# Side-chain preferences at the surface of a RelE/ParE toxin

A single phenylalanine, in a loop between two helices, marks the site studied here on a bacterial type II toxin-antitoxin system RelE/ParE family toxin. Hydrophobic side chains lie nearby, interspersed with acidic and basic ones. The binder is a 63-residue miniprotein.

Target sequence: MRRVFKTRTFTRSMKKAGLTDAALCAAVEEMHQGLVDADLGGDVVKKRVALPGQGKRGGARTIVATKMAGRWFFLYGFSKNERSNIDKDELRVLQEVARELLGFDDRQLAIALAAGEIVEICDGDDKA

Starting binder: MKKKKRIIRILSSKKGRLRRAILADENGNAEAVLLIMDLGDDEDEEEFEKRLEKLEEVIEELQ

Structure prediction before any mutation:
């Protein structure tokens, strides 16, 4: 079963962008079908997500940790207006975080959720 | 048991862009890992302390 999360860093980085959970869930559906914008290595992919009133070309770039299976973590995001891309050192950090989060067992995940370190979205058929 | 001493270990990456706070049980098994990335956010020590306190609280609640 697919589970999707936002990290604290992602939430803060996209605070001003007006990104909806529905847009993120749609992006995960696309990525699950193999539609990513770049494979950055280390279980990290780049995915463009449309912002309100804009197409994907003018929208947000998101960095996502995933093995393309059950768990998906939105780690970081930026708009085209803020920066063109992440640098090598930033990617290395994101890859380290991806390794940690993707390695969480069920108890570690439950603790992170309950403490608010990550937020689950797209959970269940009844939710967006 | 309501009072097992947790071990908190704080590790910084080589360039200081990632900090890990590992909250482990008495046997050294990690129960939680707090991750702080230096990617366009300003986290201060007070916020870090509050996040650690919340994690410890949750660990106790979910035992």
């Amino acid at each position: 079963m697919r589970r999707v999360f936002k990290t604290r860093t992602f939430t803060r980085s996209m605070k001003k962008a007006g990104l909806t959970d529905a847009a993120l869930c749609a992006a995960v559906e696309e990525m699950h079908q193999g539609l990513v914008d770049a494979d950055l290595g280390g279980d990290v992919v780049k995915k463009r997500v449309a912002l309100p009133g804009q197409g994907k070309r003018g929208g947000a770039r998101t960095i996502v940790a995933t093995k393309m299976a059950g768990r998906w973590f939105f780690l970081y995001g930026f708009s085209k207006n803020e920066r063109s891309n992440i640098d090598k050192d930033e990617l290395r950090v994101l890859q380290e975080v991806a390794r940690e989060l993707l390695g969480f067992d069920d108890r570690q995940l439950a603790i992170a959720l309950a403490a608010g370190e990550i937020v689950e979205i797209c959970d269940g058929d009844d939710k967006a | 048991m309501k009072k097992k001493k947790r071990i908190i270990r704080i590790l910084s990456s080589k360039k200081g862009r990632l900090r890990r706070a590992i909250l482990a049980d008495e046997n050294g098994n990690a129960e939680a890992v707090l991750l702080i990335m230096d990617l366009g956010d300003d986290e201060d020590e007070e916020e870090f302390e509050k996040r650690l306190e919340k994690l410890e609280e949750v660990i106790e609640e979910l035992q």

Every structure described, and every gain or loss, is a computational estimate rather than a measurement. Each trial edits the parent sequence, meaning the best design so far.

## 1. R20P+E31H

Binder Arg20, in the second strand, forms salt bridges with target Glu96 and Glu100, while binder Glu31, in the third, pairs with target Arg107. Relative to the parent sequence, R20P+E31H greatly weakens the predicted association. No reliable pose emerges. Both charged partners are removed, and proline, lacking an amide hydrogen, may also disrupt the strand.

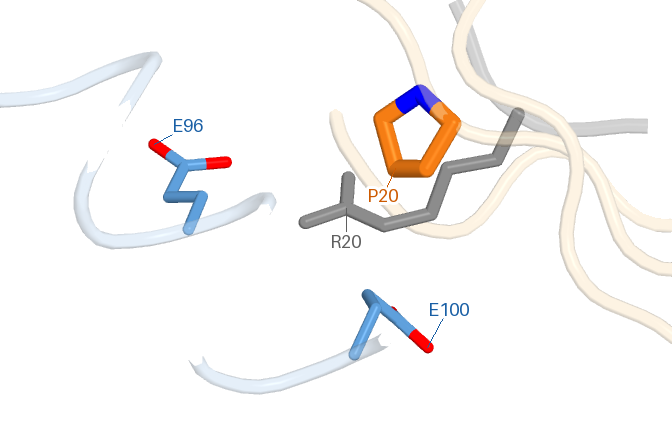
R20P laid onto the earlier pose near target Glu96 and Glu100, with the old side chain gray, the new one orange and target residues blue. Only one of the repeated predictions is pictured each time, with dashes for its possible hydrogen bonds; only those that persist from model to model count as bonds in the text.

## 2. A32K+D42E

Binder Ala32, in the third strand, only grazes target Ile111, as binder loop residue Asp42 does target Arg12. The pair of edits impairs predicted binding. Lys32 forms a salt bridge with target Glu100, and Glu42 finds no lasting partner. The pose shifts, costing the binder a backbone hydrogen bond to target Gln108 and packing against target Leu101 and Phe104, which one ion pair apparently cannot offset.

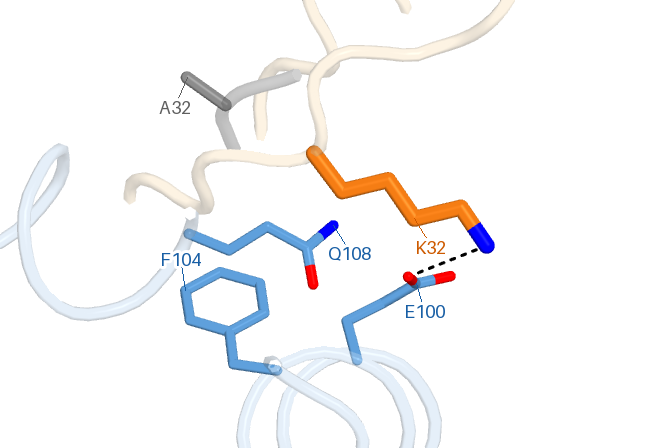
A32K near target Glu100, Phe104 and Gln108, with the old binder laid onto the new pose.

## 3. L18K+R20Q+L62M

Binder Leu18, in the second strand, rests on target Val93, Glu96 and Val97, near the salt bridges of binder Arg20. The binder's helical Leu62 contacts target Ala110 and Ile111, and its backbone hydrogen-bonds to target Arg107. Together these edits hurt modelled binding. Lys18 retains only Val93, Gln20 makes glancing contacts, and Met62 keeps the packing without the hydrogen bond. Poorer coverage of the target's valines and the lost salt bridges are plausible causes.

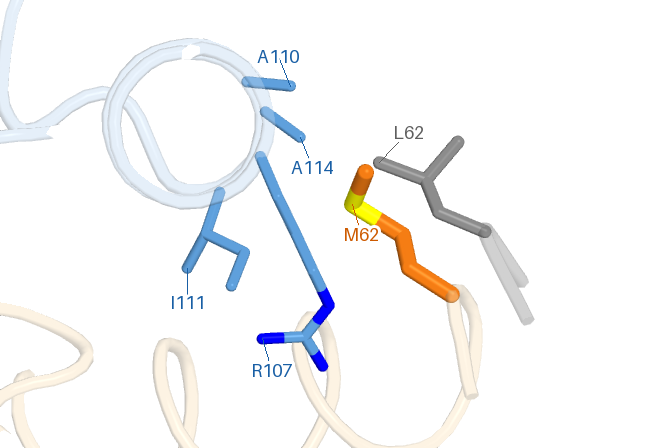
L62M beside target Arg107, Ala110, Ile111 and Ala114.

## 4. R20L+L39K+D41E

Besides Arg20 and its glutamate partners, this trial concerns two binder loop residues: Leu39, against target Tyr76, Glu90 and Leu94, and Asp41, paired with target Arg12. With these edits included, the binder is expected to fall far short of the parent sequence. It has no dependable pose. Placing a lysine charge against a partly hydrophobic patch may contribute, although no edit is isolated.

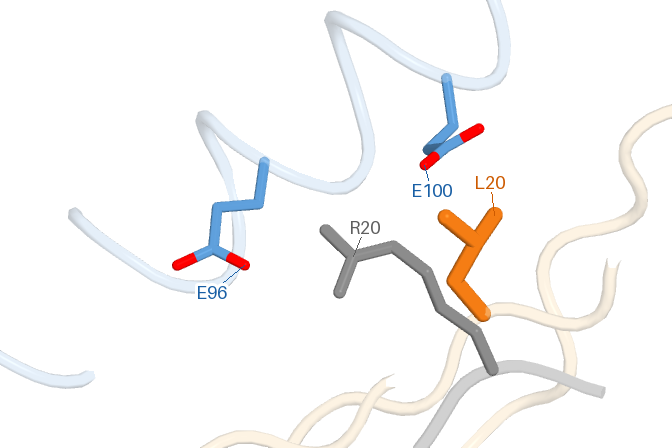
R20L laid onto the earlier pose near target Glu96 and Glu100.

## 5. M37R+R51L+L62E

Binder Met37, in the third strand, touches target Thr9, Val93 and Val97. In the binder's helix, Arg51 pairs with target Glu117 while lying against the like-charged target Arg8, and Leu62 covers target Ala110 and Ile111. The mutant is predicted to bind far less avidly than the parent sequence. Its placement is uncertain, perhaps because two nonpolar contacts become charged while a salt bridge disappears.

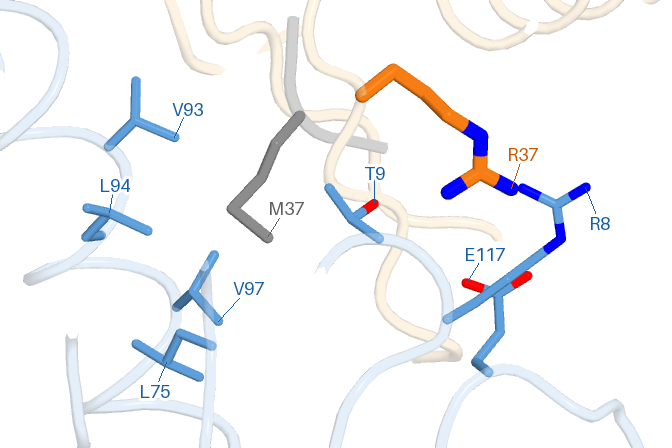
M37R among target residues including Thr9, Val93 and Val97.

## 6. R20Y+L62M

Binder Arg20 again starts out paired with target Glu96 and Glu100, and binder Leu62 against target Ala110 and Ile111. Relative to the parent sequence, the edits weaken the computed association. Tyr20 lies on target Val93 and Val97, and Met62 keeps its packing but loses the backbone bond to target Arg107. The pose shifts, separating binder Leu18 from target Glu96 and Val97. The new aromatic contact seemingly fails to repay these losses.

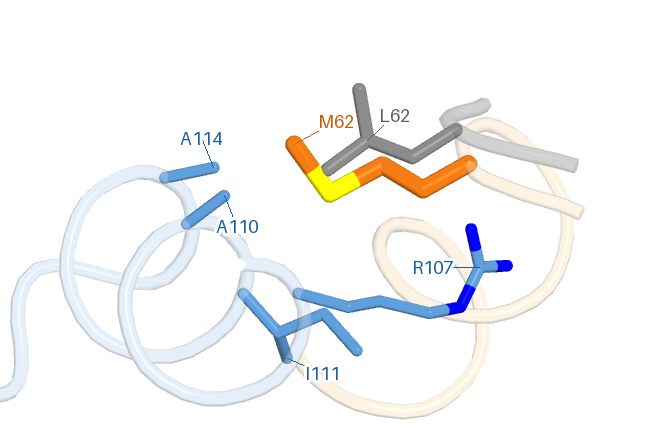
L62M near target Arg107, Ala110, Ile111 and Ala114.

## 7. L35N+L55F

Binder Leu35, in the third strand, lies against target Glu100 and Leu101, and the binder's helical Leu55 meets target Ala115. This combination impairs predicted binding. In a shifted pose, Asn35 touches target Thr9 and Phe55 reaches target Ile111, while binder Arg20 loses its bridge to target Glu100. A small polar amide probably substitutes poorly for leucine, though the phenylalanine may share responsibility.

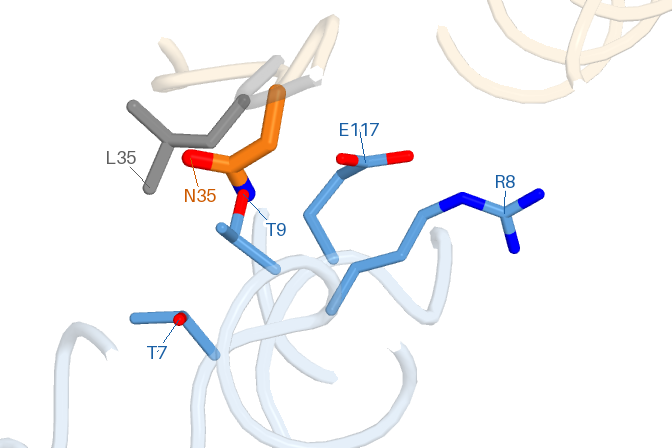
L35N near target Thr7, Arg8, Thr9 and Glu117, with the old binder laid onto the new pose.

## 8. K15H+L55M

Binder Lys15, in a loop, forms a salt bridge with target Asp89, and binder Leu55 touches target Ala115. These edits hurt modelled binding. Met55 extends its reach to target Ile111 and Glu117, but the mostly neutral His15 holds no stable contact, and binder Glu31 parts from target Arg107. Two lost salt bridges appear to outweigh the extra packing.

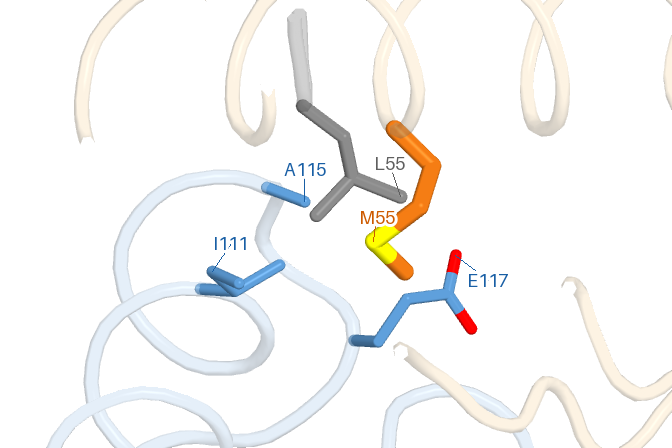
L55M beside target Ile111, Ala115 and Glu117.

## 9. A24S+M37E

Binder Ala24, in the second strand, has no persistent target contact, whereas binder Met37 touches target Thr9, Val93 and Val97. With both edits included, the binder is expected to outbind the parent sequence, and it becomes the new parent.

Ser24 stays off the interface. Glu37 lies against target Tyr76 and hydrogen-bonds to it, a pairing that suits a carboxylate and a phenolic hydroxyl. The pose shifts, bringing binder Leu18 onto Tyr76 as well and breaking the bridge from binder Arg20 to target Glu100. Glu37 is the likelier contributor, though it is not tested alone.

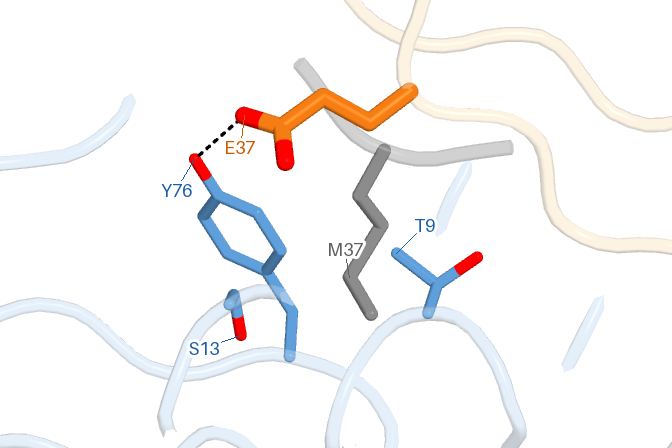
M37E near target Thr9, Ser13 and Tyr76, with the old binder laid onto the new pose.

## 10. L18Y+E37P

Binder Leu18 now contacts target Tyr76, Glu90, Val93 and Leu94, and binder Glu37 hydrogen-bonds to that tyrosine. The mutant is predicted to bind much less avidly than the parent sequence. Tyr18 keeps only Val93, and Pro37 merely brushes target Thr9. Both positions thus leave Tyr76, and proline may additionally distort the third strand.

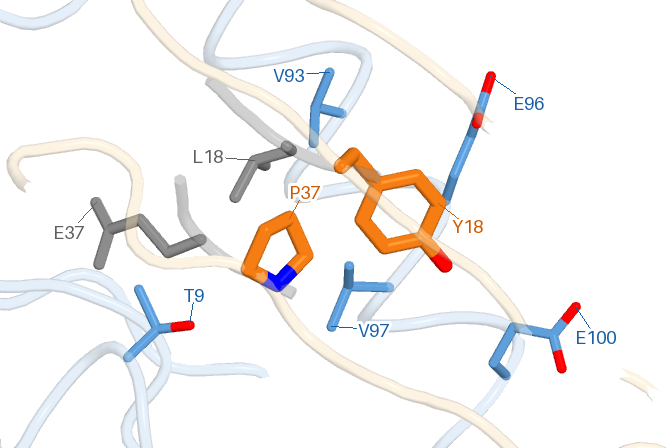
L18Y and E37P near target Thr9, Val93 and Val97, with the old binder laid onto the new pose.

## 11. R19L+V33Q+L34E

Binder Arg19, in the second strand, scarcely reaches target Val93. In the third strand, binder Val33 sits against target Glu100, Leu101 and Phe104, and binder Leu34 against target Glu117. Relative to the parent sequence, the edits sharply weaken the predicted association. No trustworthy pose results. Glutamine would put a polar group on a largely hydrophobic patch, and Glu34 could repel Glu117.

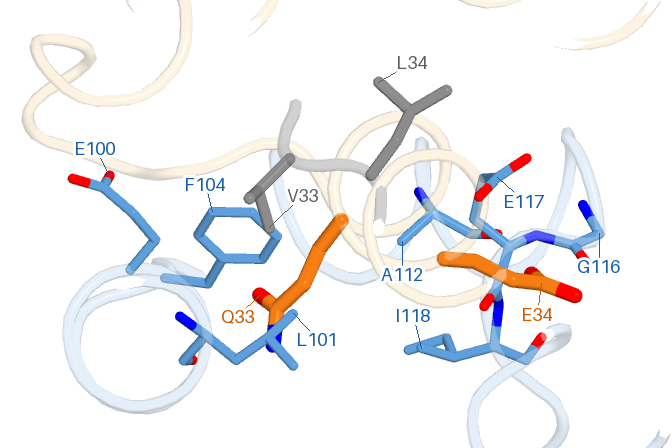
V33Q and L34E laid onto the earlier pose near target Leu101, Phe104 and Glu117.

## 12. E31R+L35I

Binder Glu31 pairs with target Arg107. Binder Leu35 now contacts target Thr9, Leu75, Leu94 and Val97, with a backbone hydrogen bond to Thr9. The edits severely impair computed binding. Arg31 loses the salt bridge, as a charge reversal would suggest. Ile35 keeps most contacts and adds target Thr7 but misses Leu94, and binder Val33 leaves target Leu101. Both charge and side-chain shape may matter.

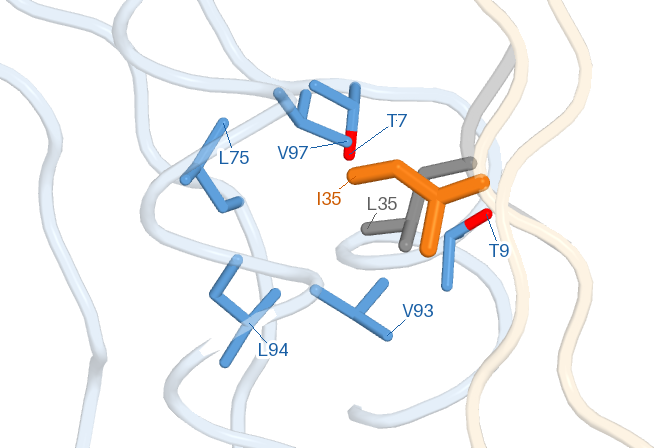
L35I among target Thr7, Thr9, Leu75, Leu94 and Val97.

## 13. E37L+L62I

Binder Glu37 engages target Tyr76, and binder Leu62 covers target Ala110 and Ile111. These substitutions hurt modelled binding considerably. Ile62 preserves both contacts, but Leu37 abandons the tyrosine for target Thr9, and binder Leu35 loses target Leu94. As with Pro37, the result suggests that the polar link to Tyr76 supports this pose.

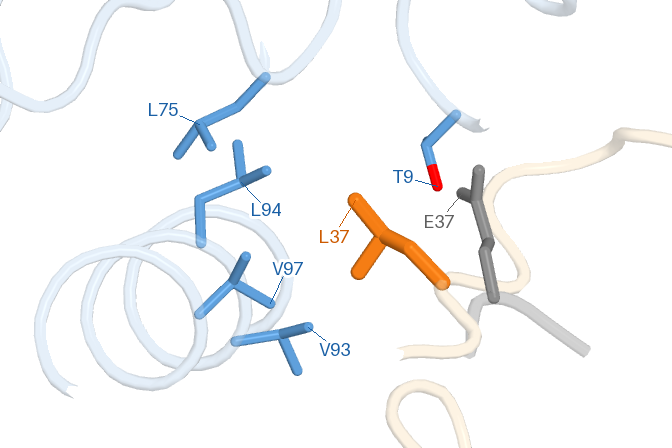
E37L near target Thr9, Leu75, Leu94 and Val97, with the old binder laid onto the new pose.

## 14. R20M+I36F

Binder Arg20 now rests on target Glu96 and Val97 without a salt bridge, and binder Ile36, in the third strand, skims target Thr9. With these edits, the binder is expected to outperform the parent sequence, and both are carried forward.

Met20 keeps arginine's contacts and adds target Val93, while Phe36 remains marginal. Binder Arg17 also settles against target Arg83. Earlier replacements of Arg20 sacrificed salt bridges; with those already gone, a flexible nonpolar chain plausibly suits the valines better. A contribution from Phe36 cannot be excluded.

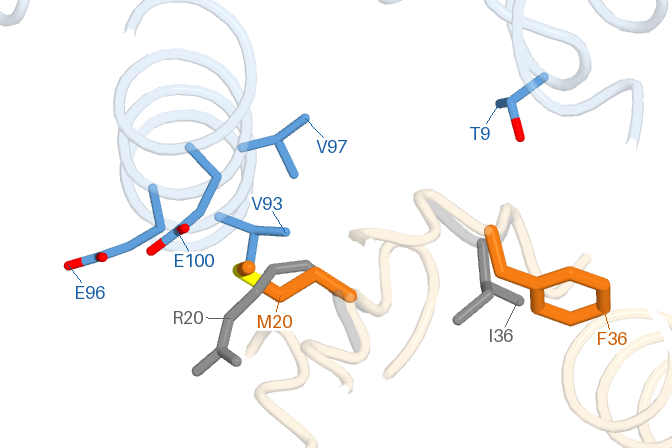
R20M and I36F near target Thr9, Val93, Glu96 and Val97.

## 15. L11D+L34M+L35Y

Binder Leu11, in the first strand, contacts target Val93 and Glu96, and binder Leu34 meets target Glu117. Binder Leu35 lies among target Thr9, Leu75, Leu94 and Val97. The mutant is predicted to bind far less avidly than the parent sequence.

Asp11 trades its packing for a salt bridge with target Arg92, and Met34 nearly loses Glu117. Tyr35 keeps leucine's contacts and adds hydrogen bonds to target Thr7 and the Leu75 backbone. Binder Leu18, however, leaves target Tyr76. Lost packing and the cost of burying polar groups may contribute, but the contacts do not readily explain so large a decline.

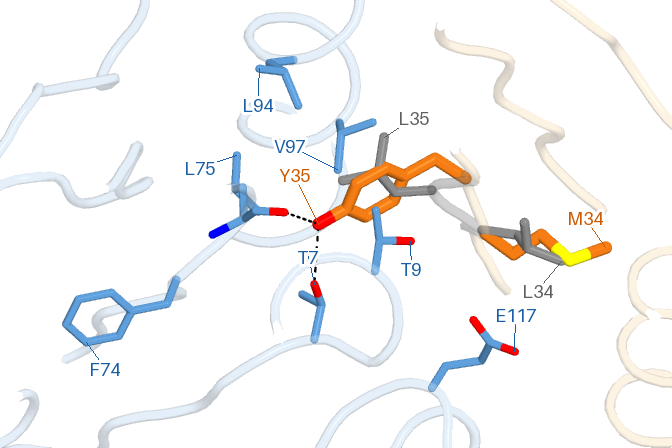
L35Y and L34M near target Thr7, Thr9, Leu75, Val97 and Glu117.

## 16. A30V+D42P+I59Y

Binder Ala30, in a loop, makes a backbone hydrogen bond to target Gln108. Binder Asp42 has no lasting partner, and the binder's helical Ile59 touches target Ile111. Relative to the parent sequence, the edits strengthen the predicted association, and all are retained.

Val30 keeps the hydrogen bond and adds packing against target Glu100, Tyr59 stays on Ile111, and Pro42 remains off the interface. Binder Met20 exchanges target Val93 for Glu100, while binder Ile22 and Lys54 lose their contacts with target Glu100 and Ala115, respectively. Fuller packing at position 30 or a stiffer loop at 42 could account for the gain.

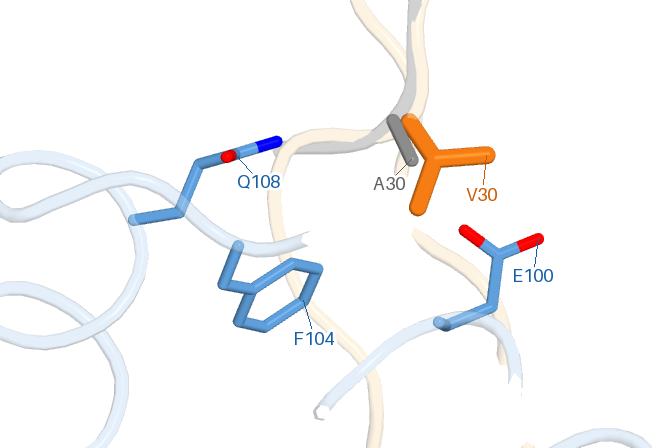
A30V beside target Glu100, Phe104 and Gln108.

## What the target asks of a binder

The best design combines A24S+M37E, R20M+I36F and A30V+D42P+I59Y. Its predicted binding is far better than that of the starting design, and its interface is modelled with confidence.

Final binder: MKKKKRIIRILSSKKGRLRMAILSDENGNVEAVLLFEDLGDPEDEEEFEKRLEKLEEVYEELQ

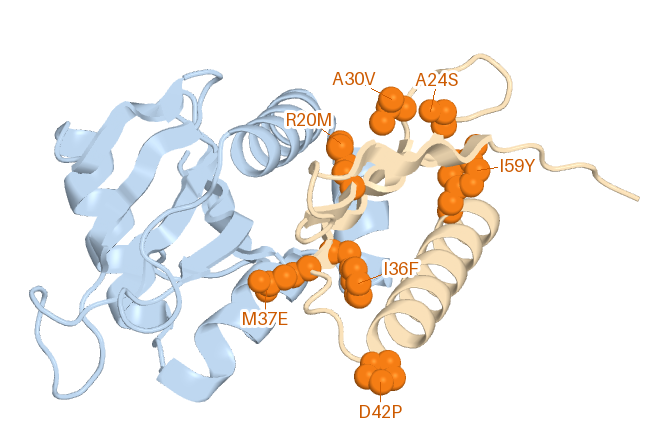
The final complex, with the target pale blue, the binder pale orange and side chains that differ from the start as orange spheres.

The predictions favor a largely nonpolar strand surface: binder Leu11, Leu18 and Met20 along the target helix bearing Val93 and Val97, binder Val33 against target Leu101 and Phe104, and binder Leu35 among target Leu75, Leu94 and Val97. Binder Val58, Tyr59 and Leu62 extend this coverage to target Ile111.

The favored polar contacts are specific: binder Glu37 with target Tyr76, binder Glu31 with target Arg107, and binder Arg51 with target Glu117. Backbone hydrogen bonds join binder positions 30 and 35 to target Gln108 and Thr9, respectively.

Because edits are tested in groups, the cautions are inferences. The predictions disfavor proline within the binder's strands, charge reversal at position 31, loss of the carboxylate at 37, and polar replacements at 11, 18, 33 and 35. Even isoleucine at 35 appears only in a much poorer design, and new salt bridges or hydrogen bonds do not rescue the variants that give up established packing.